The target is a thioredoxin homolog, or possibly one domain of it. The site spans helical residues, a strand and neighbouring loops, and the binder is a nanobody (VHH).

Target sequence: MKQIHTYDELQTFLQKNEKALIYVMTTGCTVCHADYPKVKDIVANTHIPSIYLLADKIPEAAGQLSLFSSPVVILFNHEKEYHRQARILDFDMLKLRISQLLQEY

Starting nanobody: QWQLVESGGGLVQAGGSLRLSCTASGFSISGNNLAWYRQTAGNEREWVAFINTGGSAGYAKSVKGRFTISRDNAKNTVYLQMNSLKPEDTAVYYCATDREEDGYFSAYPYWGQGTPVTVSS

This is the structural model for those sequences.
């Protein structure tokens, strides 16, 4: 999963990928690092385009997407938020929502 | 019970300045990220400024260089200093913060009631 460092990179990624997953971390978030391998495995198995970012390093992204906590996982469909989870991630729900998203037009 | 109360809005001439305040009650802001949003009639809320717990700030392109977000954890208050105001800055301004979340569906901030700002030409 590739890291982005600016809000412009995030916007470019969403413009290029109709179906996308964003994984949001903050520096020093232990739960974020524990959950990262699980999100990475889901991404690998579903082939959904994905990136991660450190919200504390990108305040513009934090403001624009309302990234007030971590971890956050967001699914986008045509640049519009489709599904969001924060803090305590439900990986079974994430798998289900990704499957549904990939079947959408 | 968490509450955010915005104040300092009003009528100001273009080119003028205002300082908005947002005071929290029911929790300490020291562990929270804080932001300002604004909304005009018929439009979605627009992000204005964000400040994290470490004091790093970000601004929307339309206000960068004119607005400054700051926090005073001892007073449990976040500020928005608005300089060189334009008629386009006319909106209801809301502060927002992290909230306690019991699961993955509580990913959005807690909002105040808003303070109206009118910038006349």
């Amino acid at each position: 999963m590739k890291q982005i460092h600016t809000y412009d990179e995030l916007q470019t990624f969403l413009q290029k990928n109709e179906k996308a997953l964003i994984y949001v971390m903050t520096t020093g978030c232990t739960v974020c690092h524990a959950d990262y391998p699980k999100v990475k495995d889901i991404v690998a198995n579903t082939h959904i385009p994905s990136i991660y970012l450190l919200a504390d390093k990108i305040p513009e992204a934090a403001g624009q997407l309302s990234l007030f906590s971590s971890p956050v996982v967001i699914l986008f469909n045509h640049e519009k938020e489709y599904h969001r989870q924060a803090r305590i991630l439900d990986f079974d729900m994430l798998k289900l929502r990704i499957s549904q998203l990939l079947q959408e037009y | 019970q968490w509450q955010l109360v915005e104040s300092g809005g009003g009528l100001v001439q273009a080119g003028g300045s205002l300082r908005l305040s947002c005071t929290a009650s029911g929790f300490s802001i020291s562990g929270n990220n804080l932001a300002w949003y604004r909304q005009t009639a018929g439009n979605e809320r627009e992000w204005v400024a964000f400040i994290n717990t470490g004091g790093s700030a970000g601004y929307a392109k339309s206000v960068k260089g004119r607005f400054t977000i700051s926090r005073d954890n001892a007073k449990n208050t976040v500020y928005l200093q608005m300089n060189s105001l334009k008629p386009e800055d006319t909106a209801v301004y809301y502060c927002a913060t992290d909230r306690e979340e019991d699961g993955y569906f509580s990913a959005y901030p807690y909002w105040g009631q808003g303070t109206p700002v009118t910038v006349s030409s």

All structures and binding changes here are computational predictions, not observations. Numbering runs sequentially along each chain and follows no antibody scheme. Residues belong to the binder unless marked as the target's. Each trial edits the reference, meaning the best design so far.

Trial 1 changes Asn33 to Met, Tyr104 to Val and Pro109 to Thr. With these in place, predicted binding falls sharply. In the reference, Asn33 in CDR1 hydrogen-bonds to the backbone of target Phe68, Pro109 in CDR3 rests against that residue, and Tyr104 has no steady contact. The variant cannot be placed reliably, and no edit can be singled out.

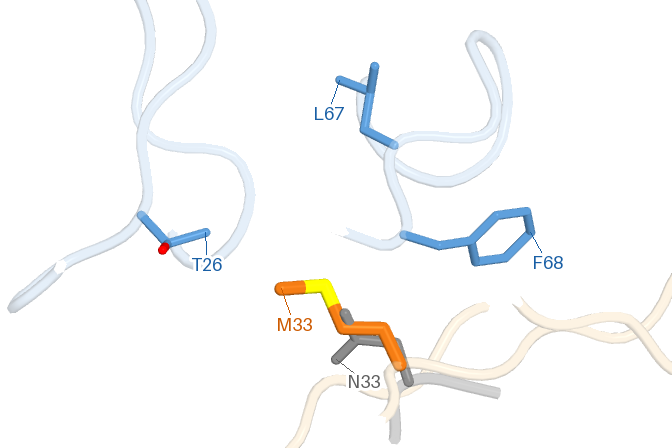
Asn33 to Met near target Thr26, Leu67 and Phe68, with the old side chain gray, the new one orange and the target blue. Each close-up shows one of several predicted models, with close polar atoms joined by dashes; the text goes by what most predictions agree on, which may be fewer bonds.

Trial 2 changes Phe50 to Glu and Tyr104 to Trp. For modelled binding, the pair is very harmful. Phe50 in CDR2 covers target Ala62, Gly63 and Phe68. A carboxylate plausibly suits this nonpolar patch poorly, though Trp104 may share the blame.

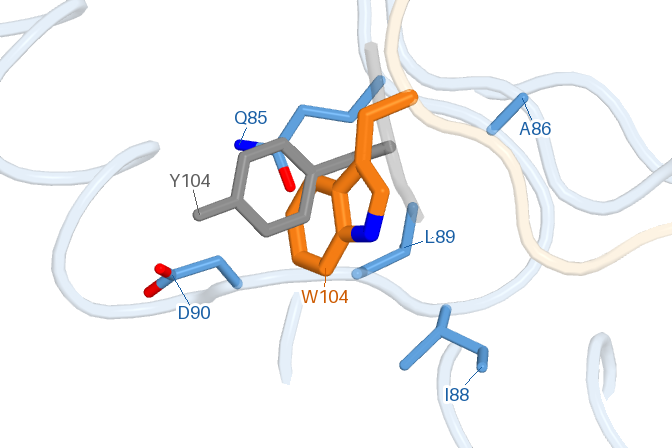
Tyr104 to Trp, overlaid on the reference pose, near target Gln85, Ala86 and Ile88.

Trial 3 sets Ala107 to Arg against the reference, and its predicted binding is far inferior. Ala107 in CDR3 lies against target Arg84, so added bulk and like charge are both plausible causes.

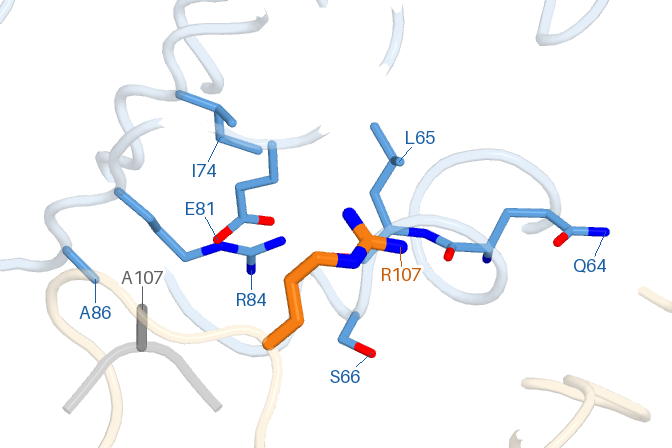
Ala107 to Arg, overlaid on the reference pose, near target Ser66, Glu81 and Arg84.

Trial 4 changes Asn33 to Asp and Ala107 to Val. Under these edits, the interface is expected to become much weaker. Asp lacks the amide hydrogen that Asn can offer the backbone of target Phe68, while Val adds bulk beside target Arg84. Either could matter.

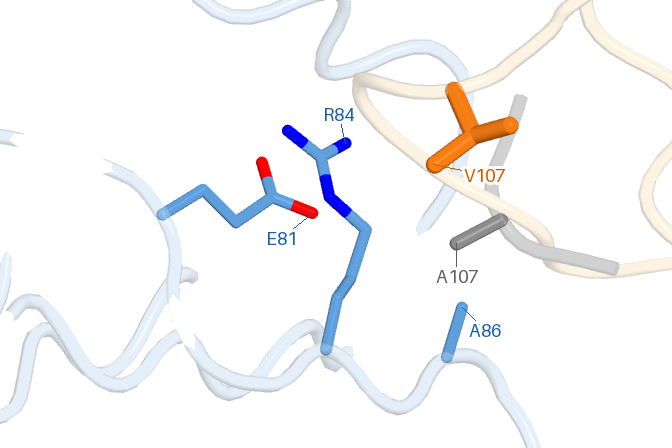
Ala107 to Val, overlaid on the reference pose, near target Glu81, Arg84 and Ala86.

Trial 5, Asp98 to Glu with Ala107 to Val, is predicted to be roughly affinity-neutral and is not kept. Glu98 in CDR3 still meets target Phe68, and Val107 reaches target Ala86 as well as Arg84. However, Tyr108 loses its contacts with target Glu81 and Arg84, and framework Tyr37 comes off target Phe68. Gains and losses may cancel.

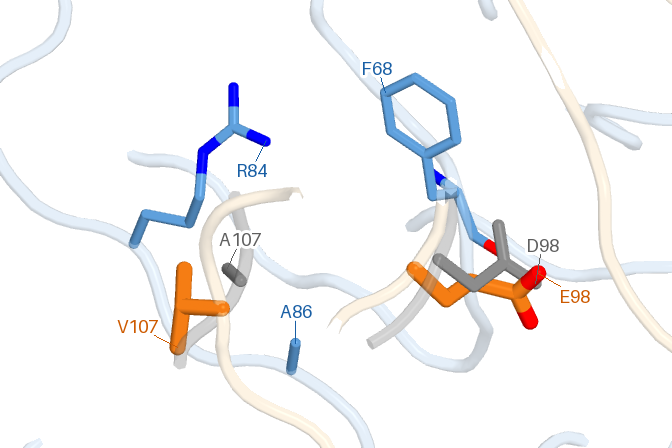
Ala107 to Val and Asp98 to Glu, with target Phe68, Arg84 and Ala86.

In trial 6, Tyr108 to Phe greatly lowers computed binding. Tyr108 in CDR3 leans on target Arg84 and hydrogen-bonds to target Glu81. The hydroxyl appears to matter, but trial 5 loses that bond without a net penalty, so the bond is an incomplete explanation.

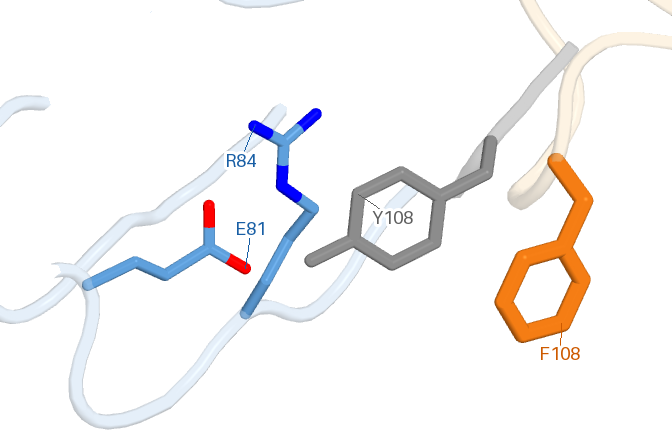
Tyr108 to Phe, overlaid on the reference pose, near target Glu81 and Arg84.

With Tyr104 to Gln in place in trial 7, predicted binding stays about level. Neither side chain makes a lasting target contact from this CDR3 position, which probably explains the tolerance. The reference is unchanged.

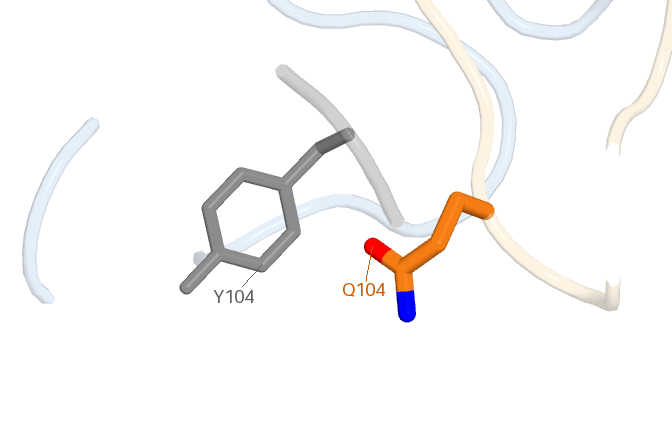
Tyr104 to Gln, with the old binder overlaid on the new pose and no target residue near enough to draw.

Trial 8 changes Ala107 to Lys, which is very harmful to modelled binding. As with Arg, a long, positive side chain replaces the methyl beside target Arg84, and no dependable binding geometry emerges. Crowding, repulsion or both may be responsible.

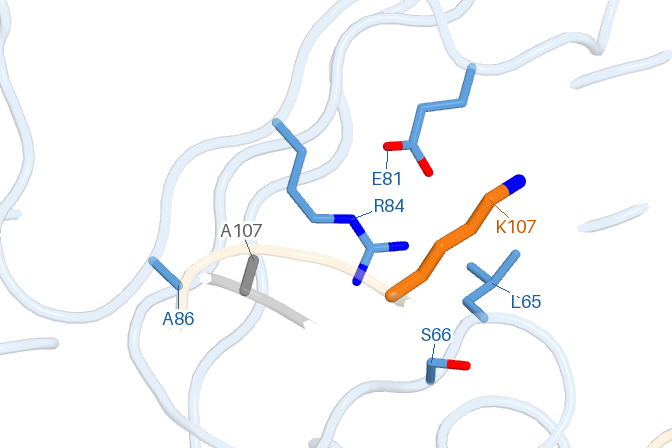
Ala107 to Lys, overlaid on the reference pose, near target Ser66, Glu81 and Arg84.

Trial 9 compares Ala35 to Leu with the reference and finds its computed binding far inferior. Ala35 in CDR1 sits directly against target Phe68. Leucine probably takes up space that the ring needs.

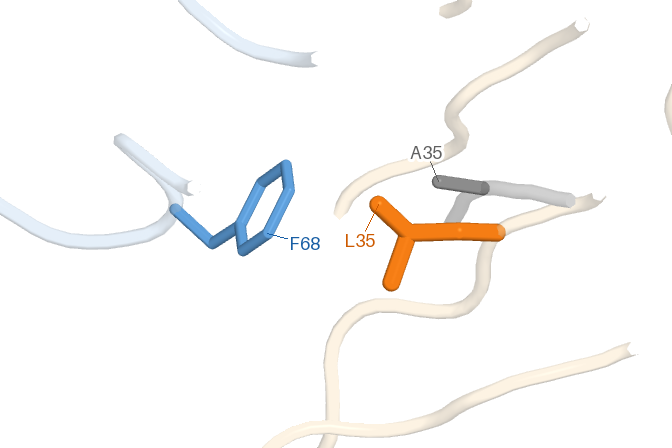
Ala35 to Leu beside target Phe68.

Under Asp98 to Glu in trial 10, the interface is predicted to become stronger, and this variant becomes the reference. Both acids contact target Phe68, while Tyr37 loses its contact there, so the contacts do not explain the gain. The longer side chain may fit better. The result suggests that Val107 offsets this benefit in trial 5.

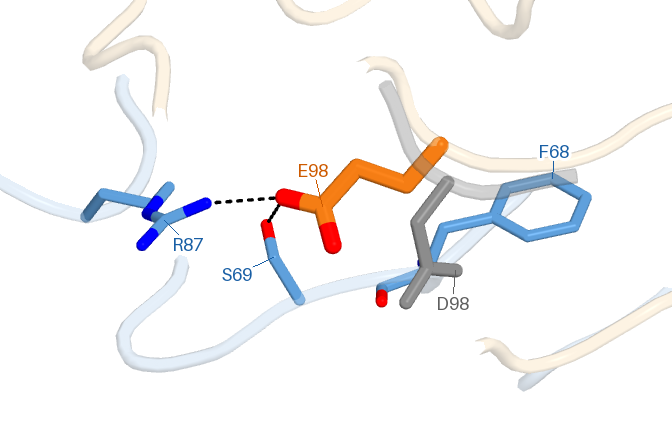
Asp98 to Glu near target Phe68, Ser69 and Arg87.

Trial 11, Ala35 to Val, is modelled as strongly affinity-reducing. Even this modest enlargement of the methyl facing target Phe68 leaves no reliable pose. Together with the leucine result, it implies very little spare room.

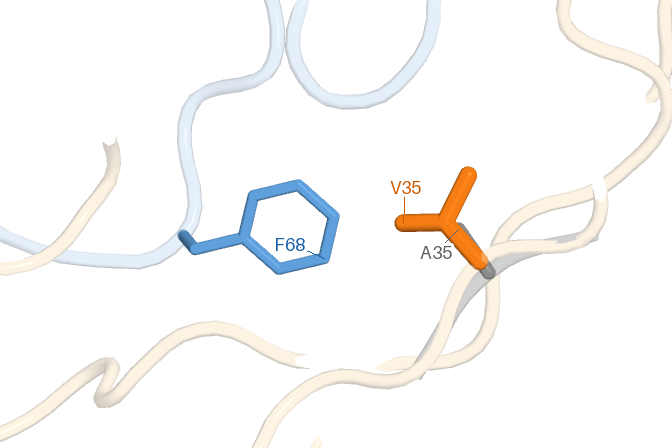
Ala35 to Val, overlaid on the reference pose, beside target Phe68.

Trial 12 changes Phe50 to Tyr and Glu98 to Asp. Here the pair lowers predicted binding. Tyr50 keeps the ring's contacts, adds target Pro59 and hydrogen-bonds to the backbone of target Leu67. Asp98 stays on target Phe68, and Tyr37 returns to it. Undoing trial 10 could account for the loss, so Tyr50 need not be at fault.

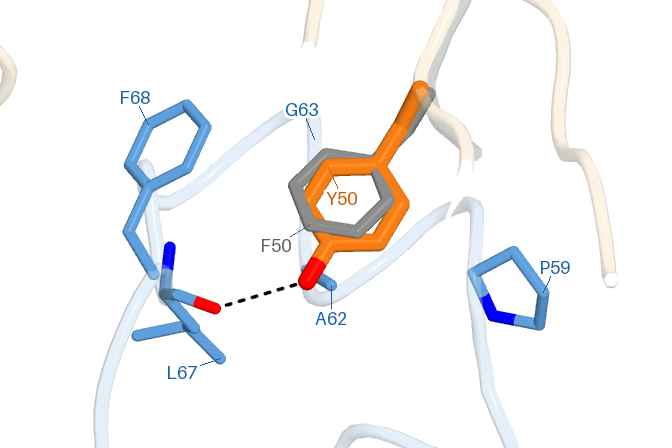
Phe50 to Tyr among target Pro59, Ala62, Gly63, Leu67 and Phe68.

With Gly58 to Arg and Phe105 to Asn in place in trial 13, computed binding falls steeply. Gly58 in CDR2 only grazes target Pro59, as Phe105 in CDR3 does target Ala86. Such light contacts do not explain the drop, although replacing glycine could cause crowding or backbone strain.

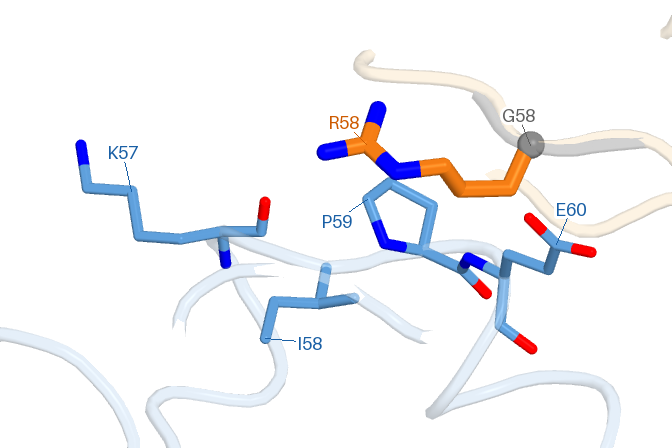
Gly58 to Arg, overlaid on the reference pose, near target Lys57, Pro59 and Glu60.

Trial 14 changes Phe50 to Ser and Tyr59 to Val, both in CDR2. For predicted binding, this is very damaging. Serine cannot replace the ring's broad contact with target Ala62, Gly63 and Phe68. That seems the likelier cause, since Tyr59 only brushes target Glu60, but the edits are not separated.

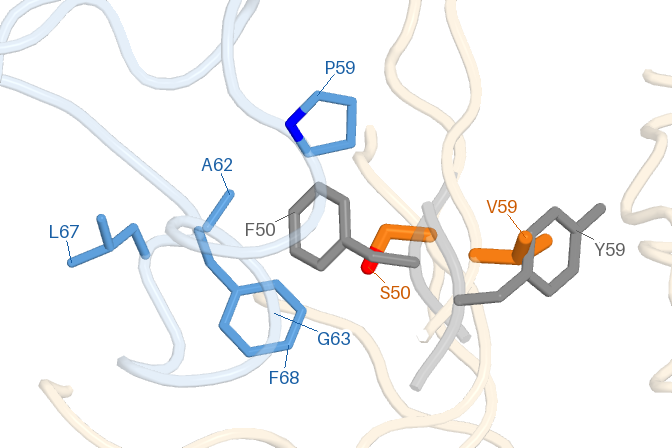
Phe50 to Ser and Tyr59 to Val, with target Pro59, Ala62, Gly63 and Phe68.

Trial 15 sets Phe105 to Thr against the reference, and modelled binding is essentially indistinguishable. Both residues merely skim target Ala86, so the ring seems to add little. The edit is not carried forward.

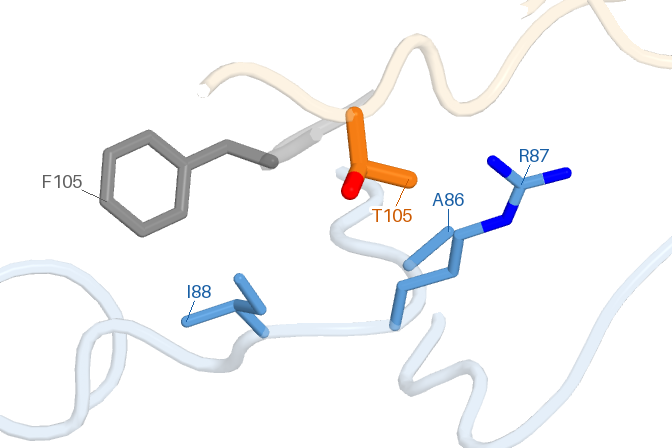
Phe105 to Thr, with the old binder overlaid on the new pose, near target Ala86, Arg87 and Ile88.

Trial 16 changes Asn32 to Arg and Glu98 to Arg. The interface is expected to strengthen, and both edits enter the reference. Position 32 in CDR1 has no stable contact before or after. Arg98 still lies on target Phe68, despite a like charge nearby in target Arg87. Tyr37 regains target Phe68, while Asn33 loses its hydrogen bond there. Length may matter more than charge at position 98, but neither edit is isolated.

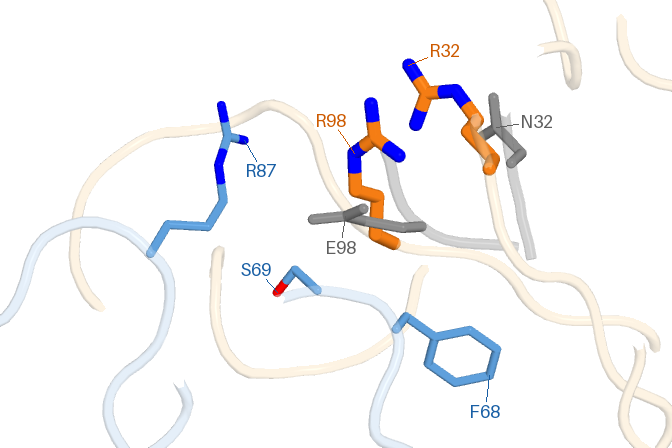
Glu98 to Arg and Asn32 to Arg, with target Phe68, Ser69 and Arg87.

Trial 17, Pro109 to Val, is predicted to be strongly affinity-reducing. Pro109 nestles against target Ser66 and Phe68. Valine is also nonpolar, so proline's shape or its restraint on the CDR3 backbone is probably what counts.

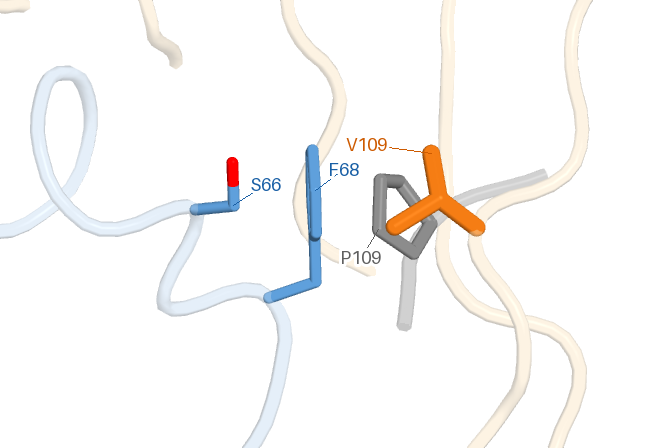
Pro109 to Val beside target Ser66 and Phe68.

In trial 18, Asn33 to Pro raises computed binding and is kept. Asn33, already without its hydrogen bond, has only faint contact with target Leu67 and Phe68. Pro33 packs against target Phe68, and Arg98 gains contact with target Ser69. A compact nonpolar ring seems to serve better than an idle amide.

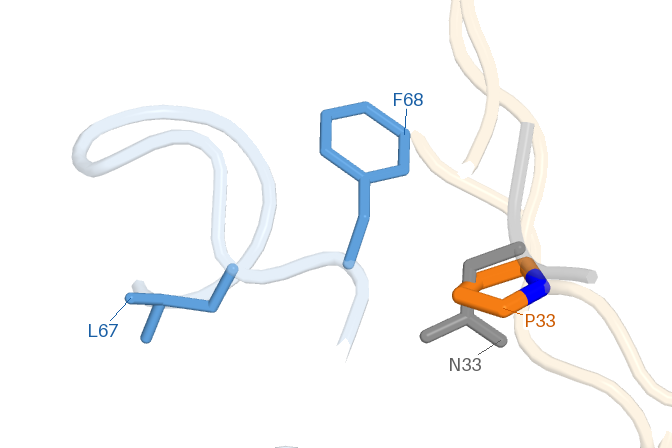
Asn33 to Pro beside target Leu67 and Phe68.

Trial 19 changes Phe50 to Tyr, Ser56 to Asp and Glu100 to Asp. With these in place, predicted binding rises, and all are kept. Tyr50 retains the ring's packing and adds a hydrogen bond to the backbone of target Leu67. In CDR3, Asp100 forms a salt bridge with target Arg87, which Glu100 hardly reaches. In CDR2, binder Asp56 grazes target Pro59, as serine does, and also the target's own Asp56. Ala96 loses contact with target Phe68. The new polar bonds are plausible sources of the gain, but their shares are unknown.

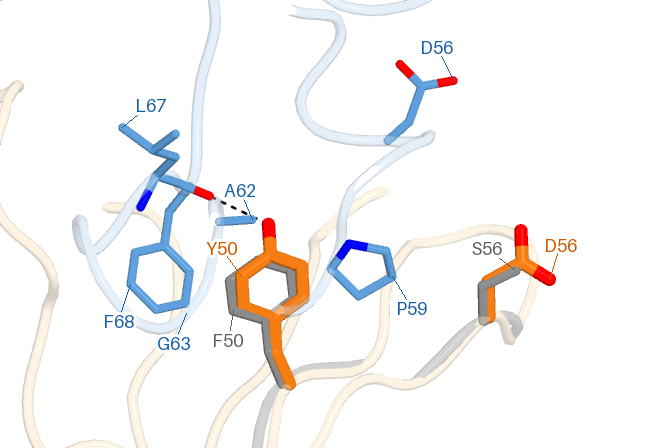
Phe50 to Tyr and Ser56 to Asp, with target Asp56, Pro59, Leu67 and Phe68.

The trial 19 design is the best overall, with a confidently modelled interface and far better predicted binding than the start. It carries Asn32 to Arg, Asn33 to Pro, Phe50 to Tyr, Ser56 to Asp, Asp98 to Arg and Glu100 to Asp.

Final nanobody: QWQLVESGGGLVQAGGSLRLSCTASGFSISGRPLAWYRQTAGNEREWVAYINTGGDAGYAKSVKGRFTISRDNAKNTVYLQMNSLKPEDTAVYYCATRRDEDGYFSAYPYWGQGTPVTVSS

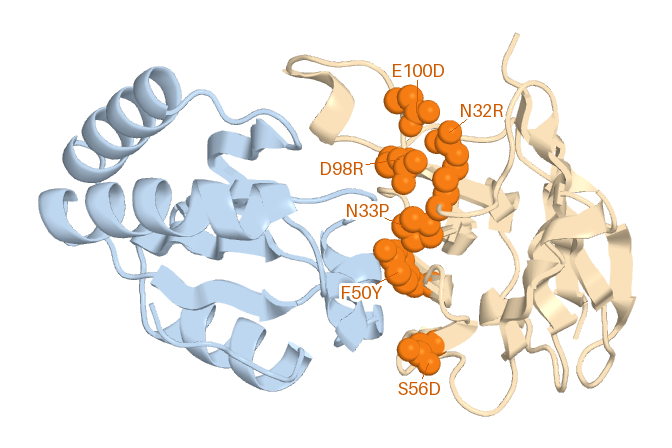
The final complex, with the target pale blue, the binder pale orange and side chains that differ from the start as orange spheres.

The predictions favor a close-fitting enclosure for target Phe68: Pro33, a small Ala35, an aromatic ring at 50, a long side chain at 98 and Pro109. Beside target Arg84, they favor Ala107 and Tyr108. A hydroxyl at 50 for the backbone of target Leu67 and a short acid at 100 for target Arg87 are supported only as part of a combined change.

Several unedited residues also carry the modelled interface. Tyr37 hydrogen-bonds to target Gly63 and Ser66, Trp47 covers target Glu60, Gly63 and Gln64, Asn52 bonds to the backbone of target Asp56, and Lys61 pairs with target Asp8.

Positions 104 and 105 appear to tolerate Gln and Thr, respectively. The predictions argue against enlarging Ala35, placing a long positive side chain at 107, removing the Tyr108 hydroxyl or replacing Pro109, and, on evidence from paired edits only, against giving up the ring at 50.